# A minibinder on the helix and strands of a metal-binding protein

The binder covered a surface of the target, a metal-binding protein, where a partly hydrophobic helix lay beside several strands, bordered by loops rich in acidic residues. Helix 1 of the 87-residue minibinder ran across this surface, with helix 2 alongside. All structures and binding outcomes described here were computed, not measured.

Target sequence: MQRPVHLDPRSPLVLDTLELGRRPGSTRTAQRTVAAPADLGTDVIGIPEGSDLELDLRLEAVMEGVLVTGSVRGRAVGECVRCLGEVVDDVDVSLTELYVYPERATAAAEAGDDEEDVRELEGDLVDLEPALRDAVVTALPFRPLCRPDCPGLCSECGAPLADDPDHSHETLDPRWSALSGLVSPVDETKES

Starting binder sequence: SLLLRFARVALRQVKLVAKRFEQHLQGAQAGGEDVEPVKERGRRDADQVQRIVESVEDDPAPAVQETLRKTRRHLVRFRRRIAAARN

Each mutant carried one edit to the binder and was compared with the reference, the best design up to that point.

## Helix 1 along the strands and loops

L16E put an acid in the middle of helix 1, where leucine had rested against target E97. The variant was predicted to bind far worse, and no reliable bound arrangement emerged. Trading a nonpolar contact for a negative charge beside another acid probably explained the loss.

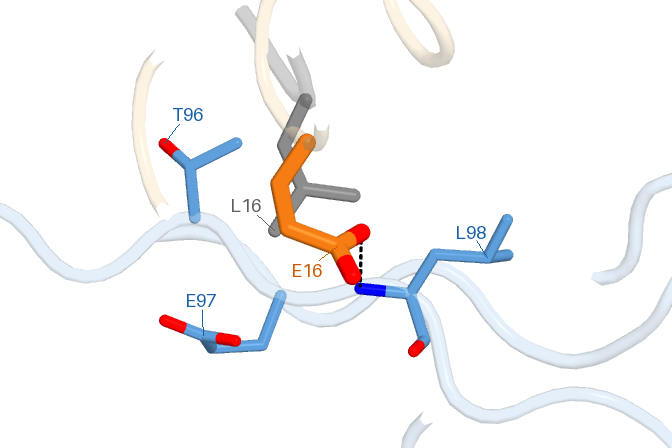
L16E near target T96, E97 and L98, with the old side chain gray, the new one orange and target residues blue. Dashes in these pictures mark polar contacts in a single prediction; the text follows the consensus of the predictions, so the two can differ.

H24Y replaced a histidine late in helix 1 that only grazed target E60. Carrying it, the binder formed a predicted interaction that matched that of the reference. The tyrosine hydrogen-bonded to E60, and binder Q13 to target E97, but these bonds may only have replaced ones to water.

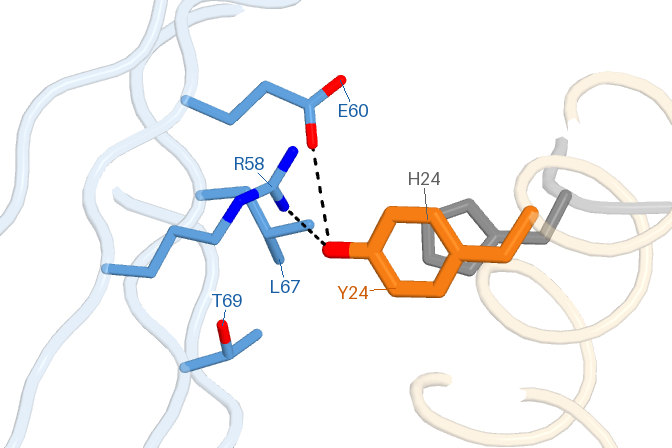
H24Y beside target R58, E60, L67 and T69.

L2K added a charge at the start of helix 1, where leucine had touched target T42. The binder's modelled hold was essentially unchanged. The lysine made a salt bridge with target D43, and binder R8 made one with target E115, perhaps offsetting the lost packing.

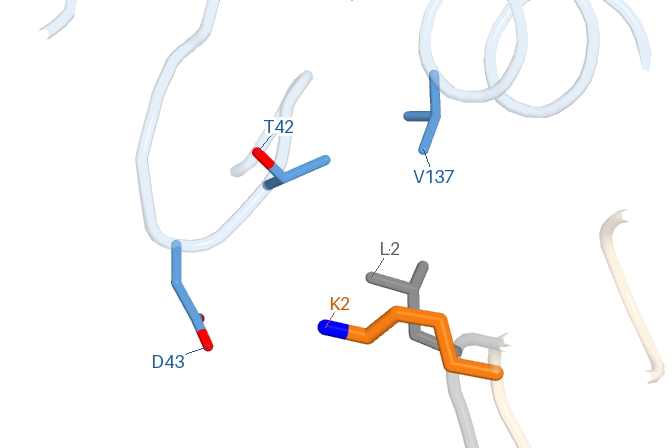
L2K with target T42, D43 and V137.

K15S shortened a helix 1 lysine that had paired with target D113. The change seemed to do nothing to predicted binding. Serine found no lasting partner, suggesting that the salt bridge had contributed little.

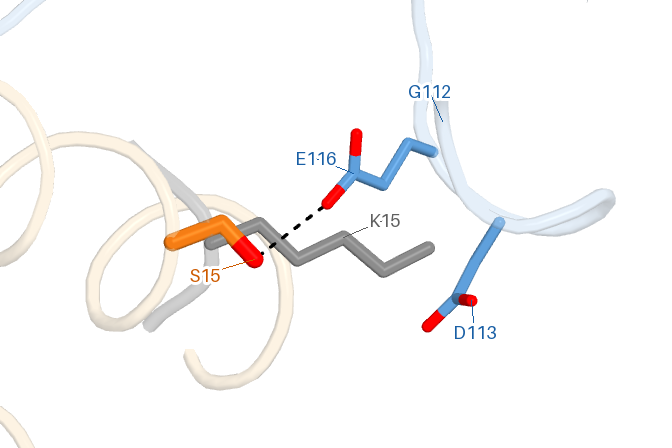
K15S near target G112, D113 and E116.

K19Y placed an aromatic ring on helix 1 where lysine had made no stable contact. This variant probably bound better, according to the prediction, and became the reference. The tyrosine lay against target loop residue E64 and hydrogen-bonded to it, its broad, rigid ring plausibly fitting there better than a flexible chain. Binder R41 also gained a hydrogen bond to target S94, and binder S55 met target F142.

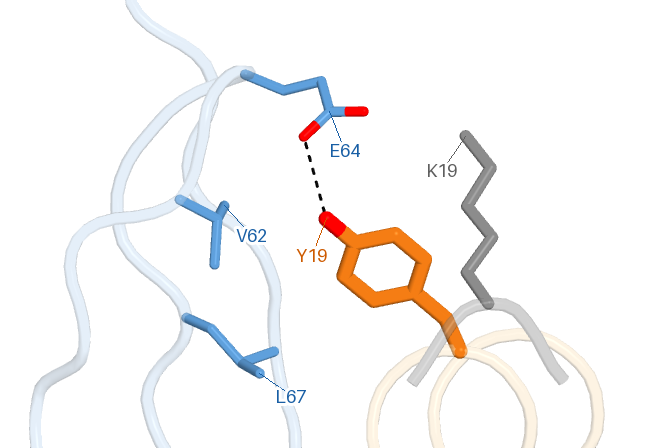
K19Y beside target V62, E64 and L67.

## The strand beside helix 2 and the acidic patch

R41V removed the helix 2 arginine that bonded to target S94. The computed interaction was about as strong as that of the reference. Valine made no steady contact, so the bond appeared dispensable.

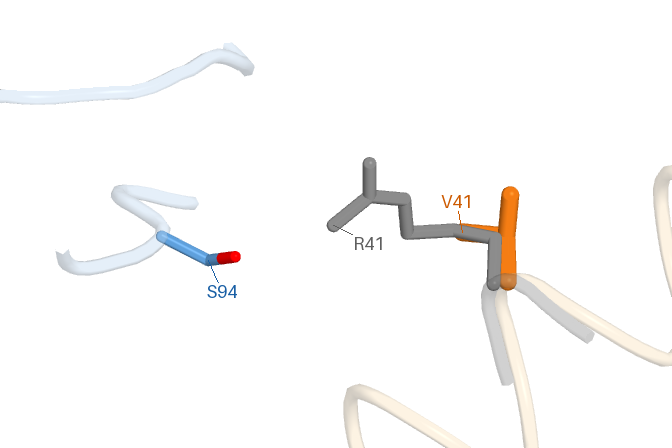
R41V next to target S94.

R12L replaced a helix 1 arginine that formed salt bridges with target E97 and E116 and bonded to the backbone of target D117, despite the nearby positive charge of target R119. The binder's predicted hold was far weaker, and it could not be placed on the target with confidence. Leucine could supply neither the charge nor the hydrogen bonds that this acidic patch seemed to require.

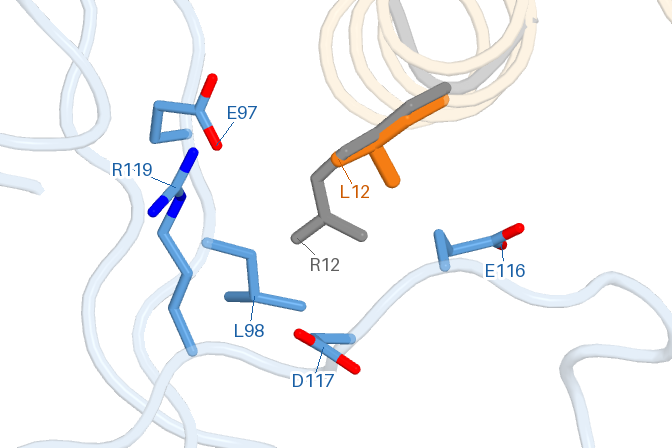
R12L among target E97, E116, D117 and R119.

## The loops at either end

L3P put proline near the binder's N-terminus, where leucine had leaned on target F142. The change seemed to help predicted binding, and it joined K19Y in the reference. Proline touched the same residue, so the contacts did not explain the gain, although proline often suits the first turn of a helix.

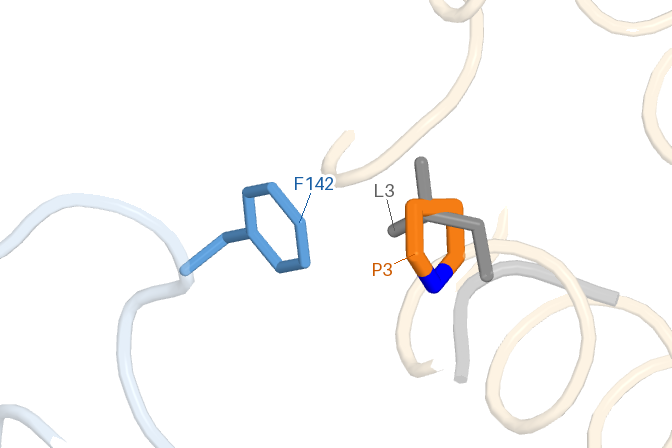
L3P against target F142.

Y19H put a smaller ring in place of the tyrosine bonded to target E64. The variant was predicted to bind worse, and tyrosine stayed. Histidine kept a hydrogen bond to E64, which suggested that tyrosine's size or geometry mattered beyond the bond itself.

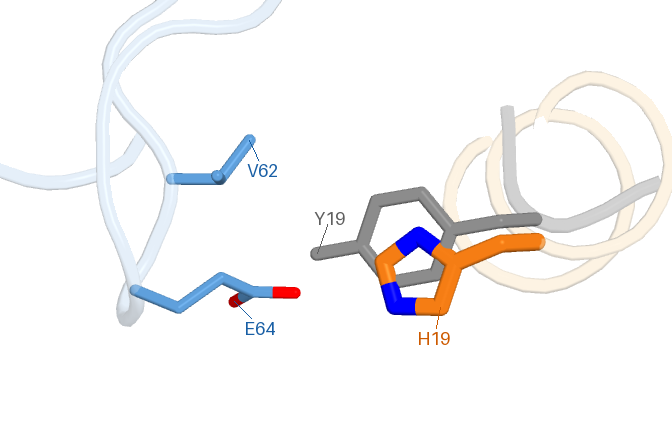
Y19H near target V62 and E64.

## The strand face

R41T substituted a short polar side chain for the helix 2 arginine that reached target S94. With it, the modelled interaction matched that of the reference. Like valine, threonine lost the contact at no evident cost, again implying that this position carried little load.

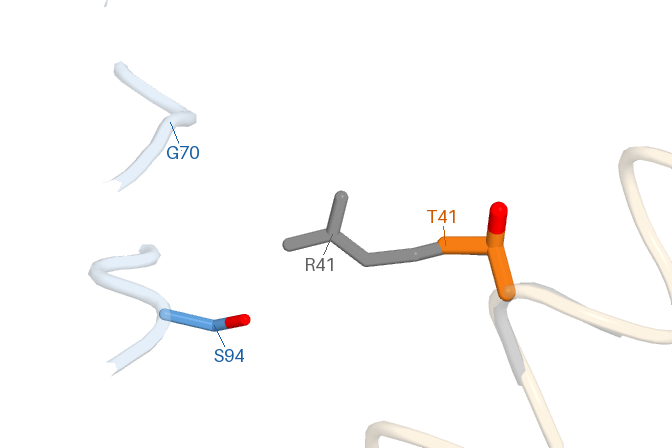
R41T with target G70 and S94.

R20P introduced proline within helix 1, where arginine had lain across target L67, T69 and T96, near the like charge of target R58. The predicted hold stayed about the same. Proline kept that packing, while binder Y19 gained contact with target L98 and binder L16 lost contact with T96. Relief from repulsion may have balanced proline's usual cost inside a helix.

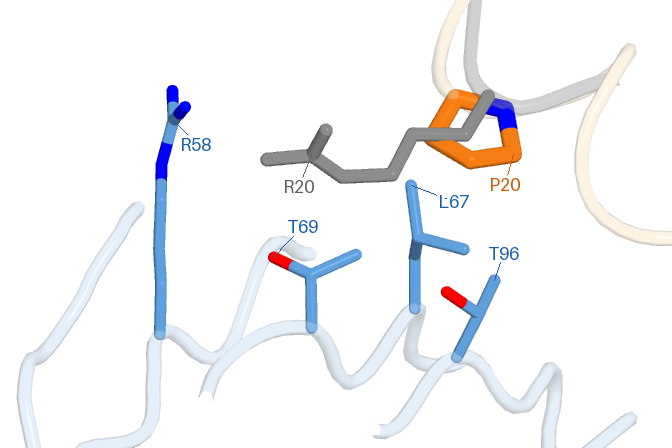
R20P over target R58, L67, T69 and T96.

H24R exchanged a histidine that, in this reference, touched and hydrogen-bonded to target E60. The edit appeared to make no difference to computed binding. Arginine lost those contacts and sat near the positive target R58. Together with the tyrosine result, this suggested a tolerant position.

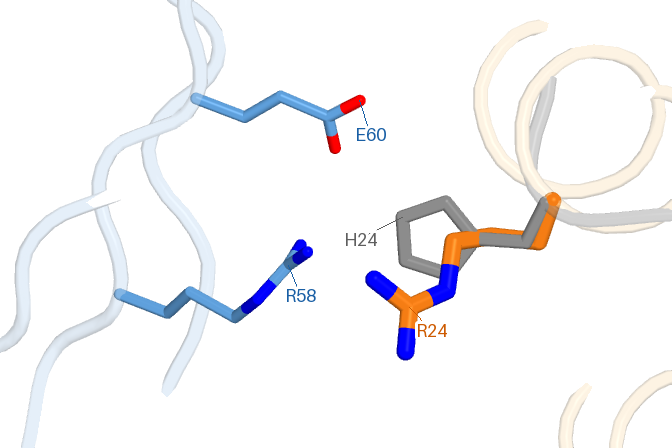
H24R beside target R58 and E60.

## The target helix and the opposite rim

F6S removed a helix 1 ring that nestled against target V137, T138 and F142. By the prediction, this variant probably bound worse. Serine only brushed T138 and F142, likely leaving the hydrophobic patch poorly covered. Elsewhere, binder Q48 lost its bond to the backbone of target S94, and binder H24 gained one to target R58.

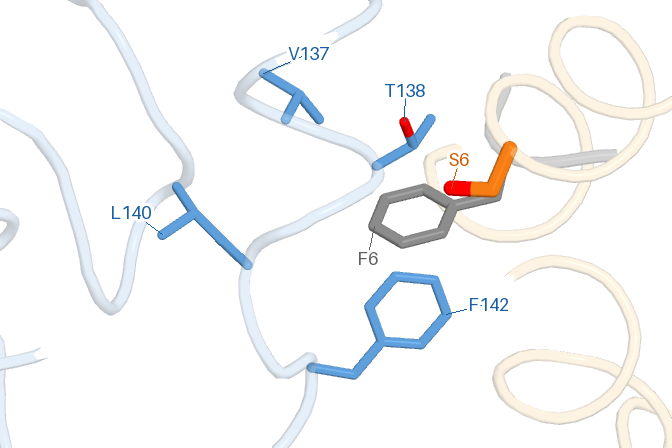
F6S among target V137, T138, L140 and F142.

R5Y replaced the neighbouring arginine, which had made a salt bridge with target D134 and touched target V137. Carrying it, the binder formed a stronger predicted interaction than the reference did, and the edit was kept. Tyrosine hydrogen-bonded to D134 and packed against both residues, while binder Y19 regained its packing against target E64. The ring probably covered more of the target helix while retaining a polar link.

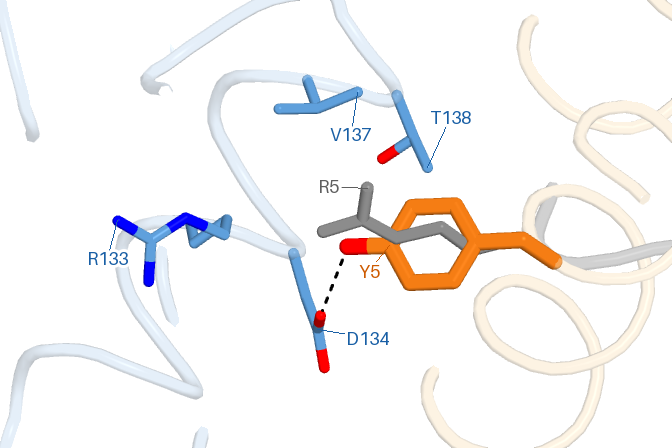
R5Y along target R133, D134, V137 and T138.

Q23V changed a glutamine toward the far end of helix 1 that skimmed target V62. The binder's computed hold was effectively unchanged, and the reference stood. Valine made only glancing contact with target E60 and V62, apparently too little to matter.

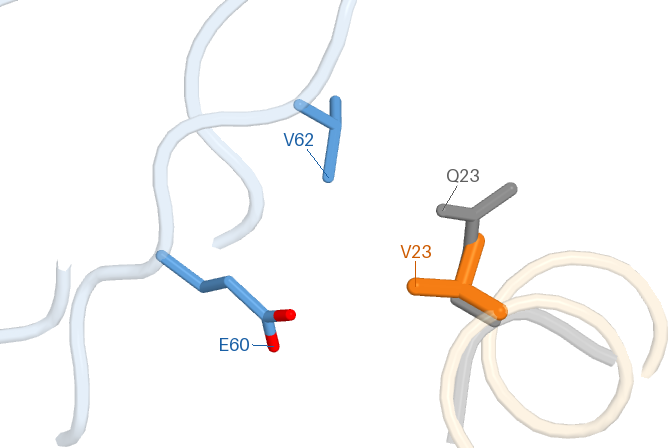
Q23V near target E60 and V62.

## The interface as a whole

The best design was L3P+R5Y+K19Y, which was predicted to bind far better than the starting binder.

Final binder sequence: SLPLYFARVALRQVKLVAYRFEQHLQGAQAGGEDVEPVKERGRRDADQVQRIVESVEDDPAPAVQETLRKTRRHLVRFRRRIAAARN

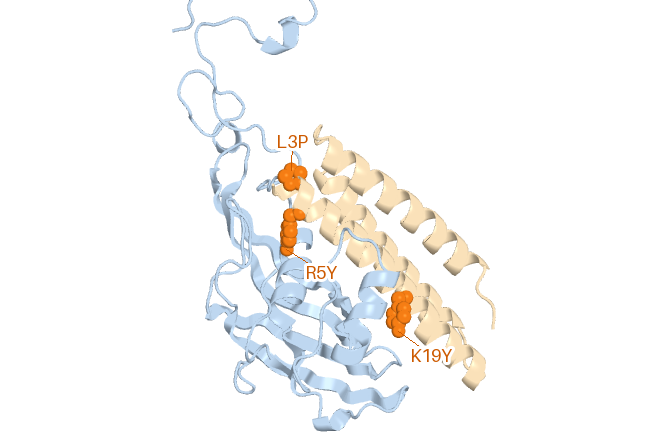
The final complex, with the target pale blue, the binder pale orange and the side chains changed by L3P+R5Y+K19Y as orange spheres.

The predictions favored a binder anchored by the middle of helix 1, with arginine at position 12 facing the acidic patch and nonpolar leucine at 16 against target T96 and E97. They also favored phenylalanine at 6 over target V137, T138 and F142, proline at 3, and tyrosines at 5 and 19 that both packed against and hydrogen-bonded to target D134 and E64, respectively.

Binder positions 2, 15, 20, 23, 24 and 41 tolerated the edits tried, none of which was carried forward, and an extra salt bridge or hydrogen bond did not by itself ensure a predicted gain. The changes to avoid were, above all, an acid at 16 or a nonpolar replacement at 12, followed by a small polar residue at 6 or histidine in place of tyrosine at 19.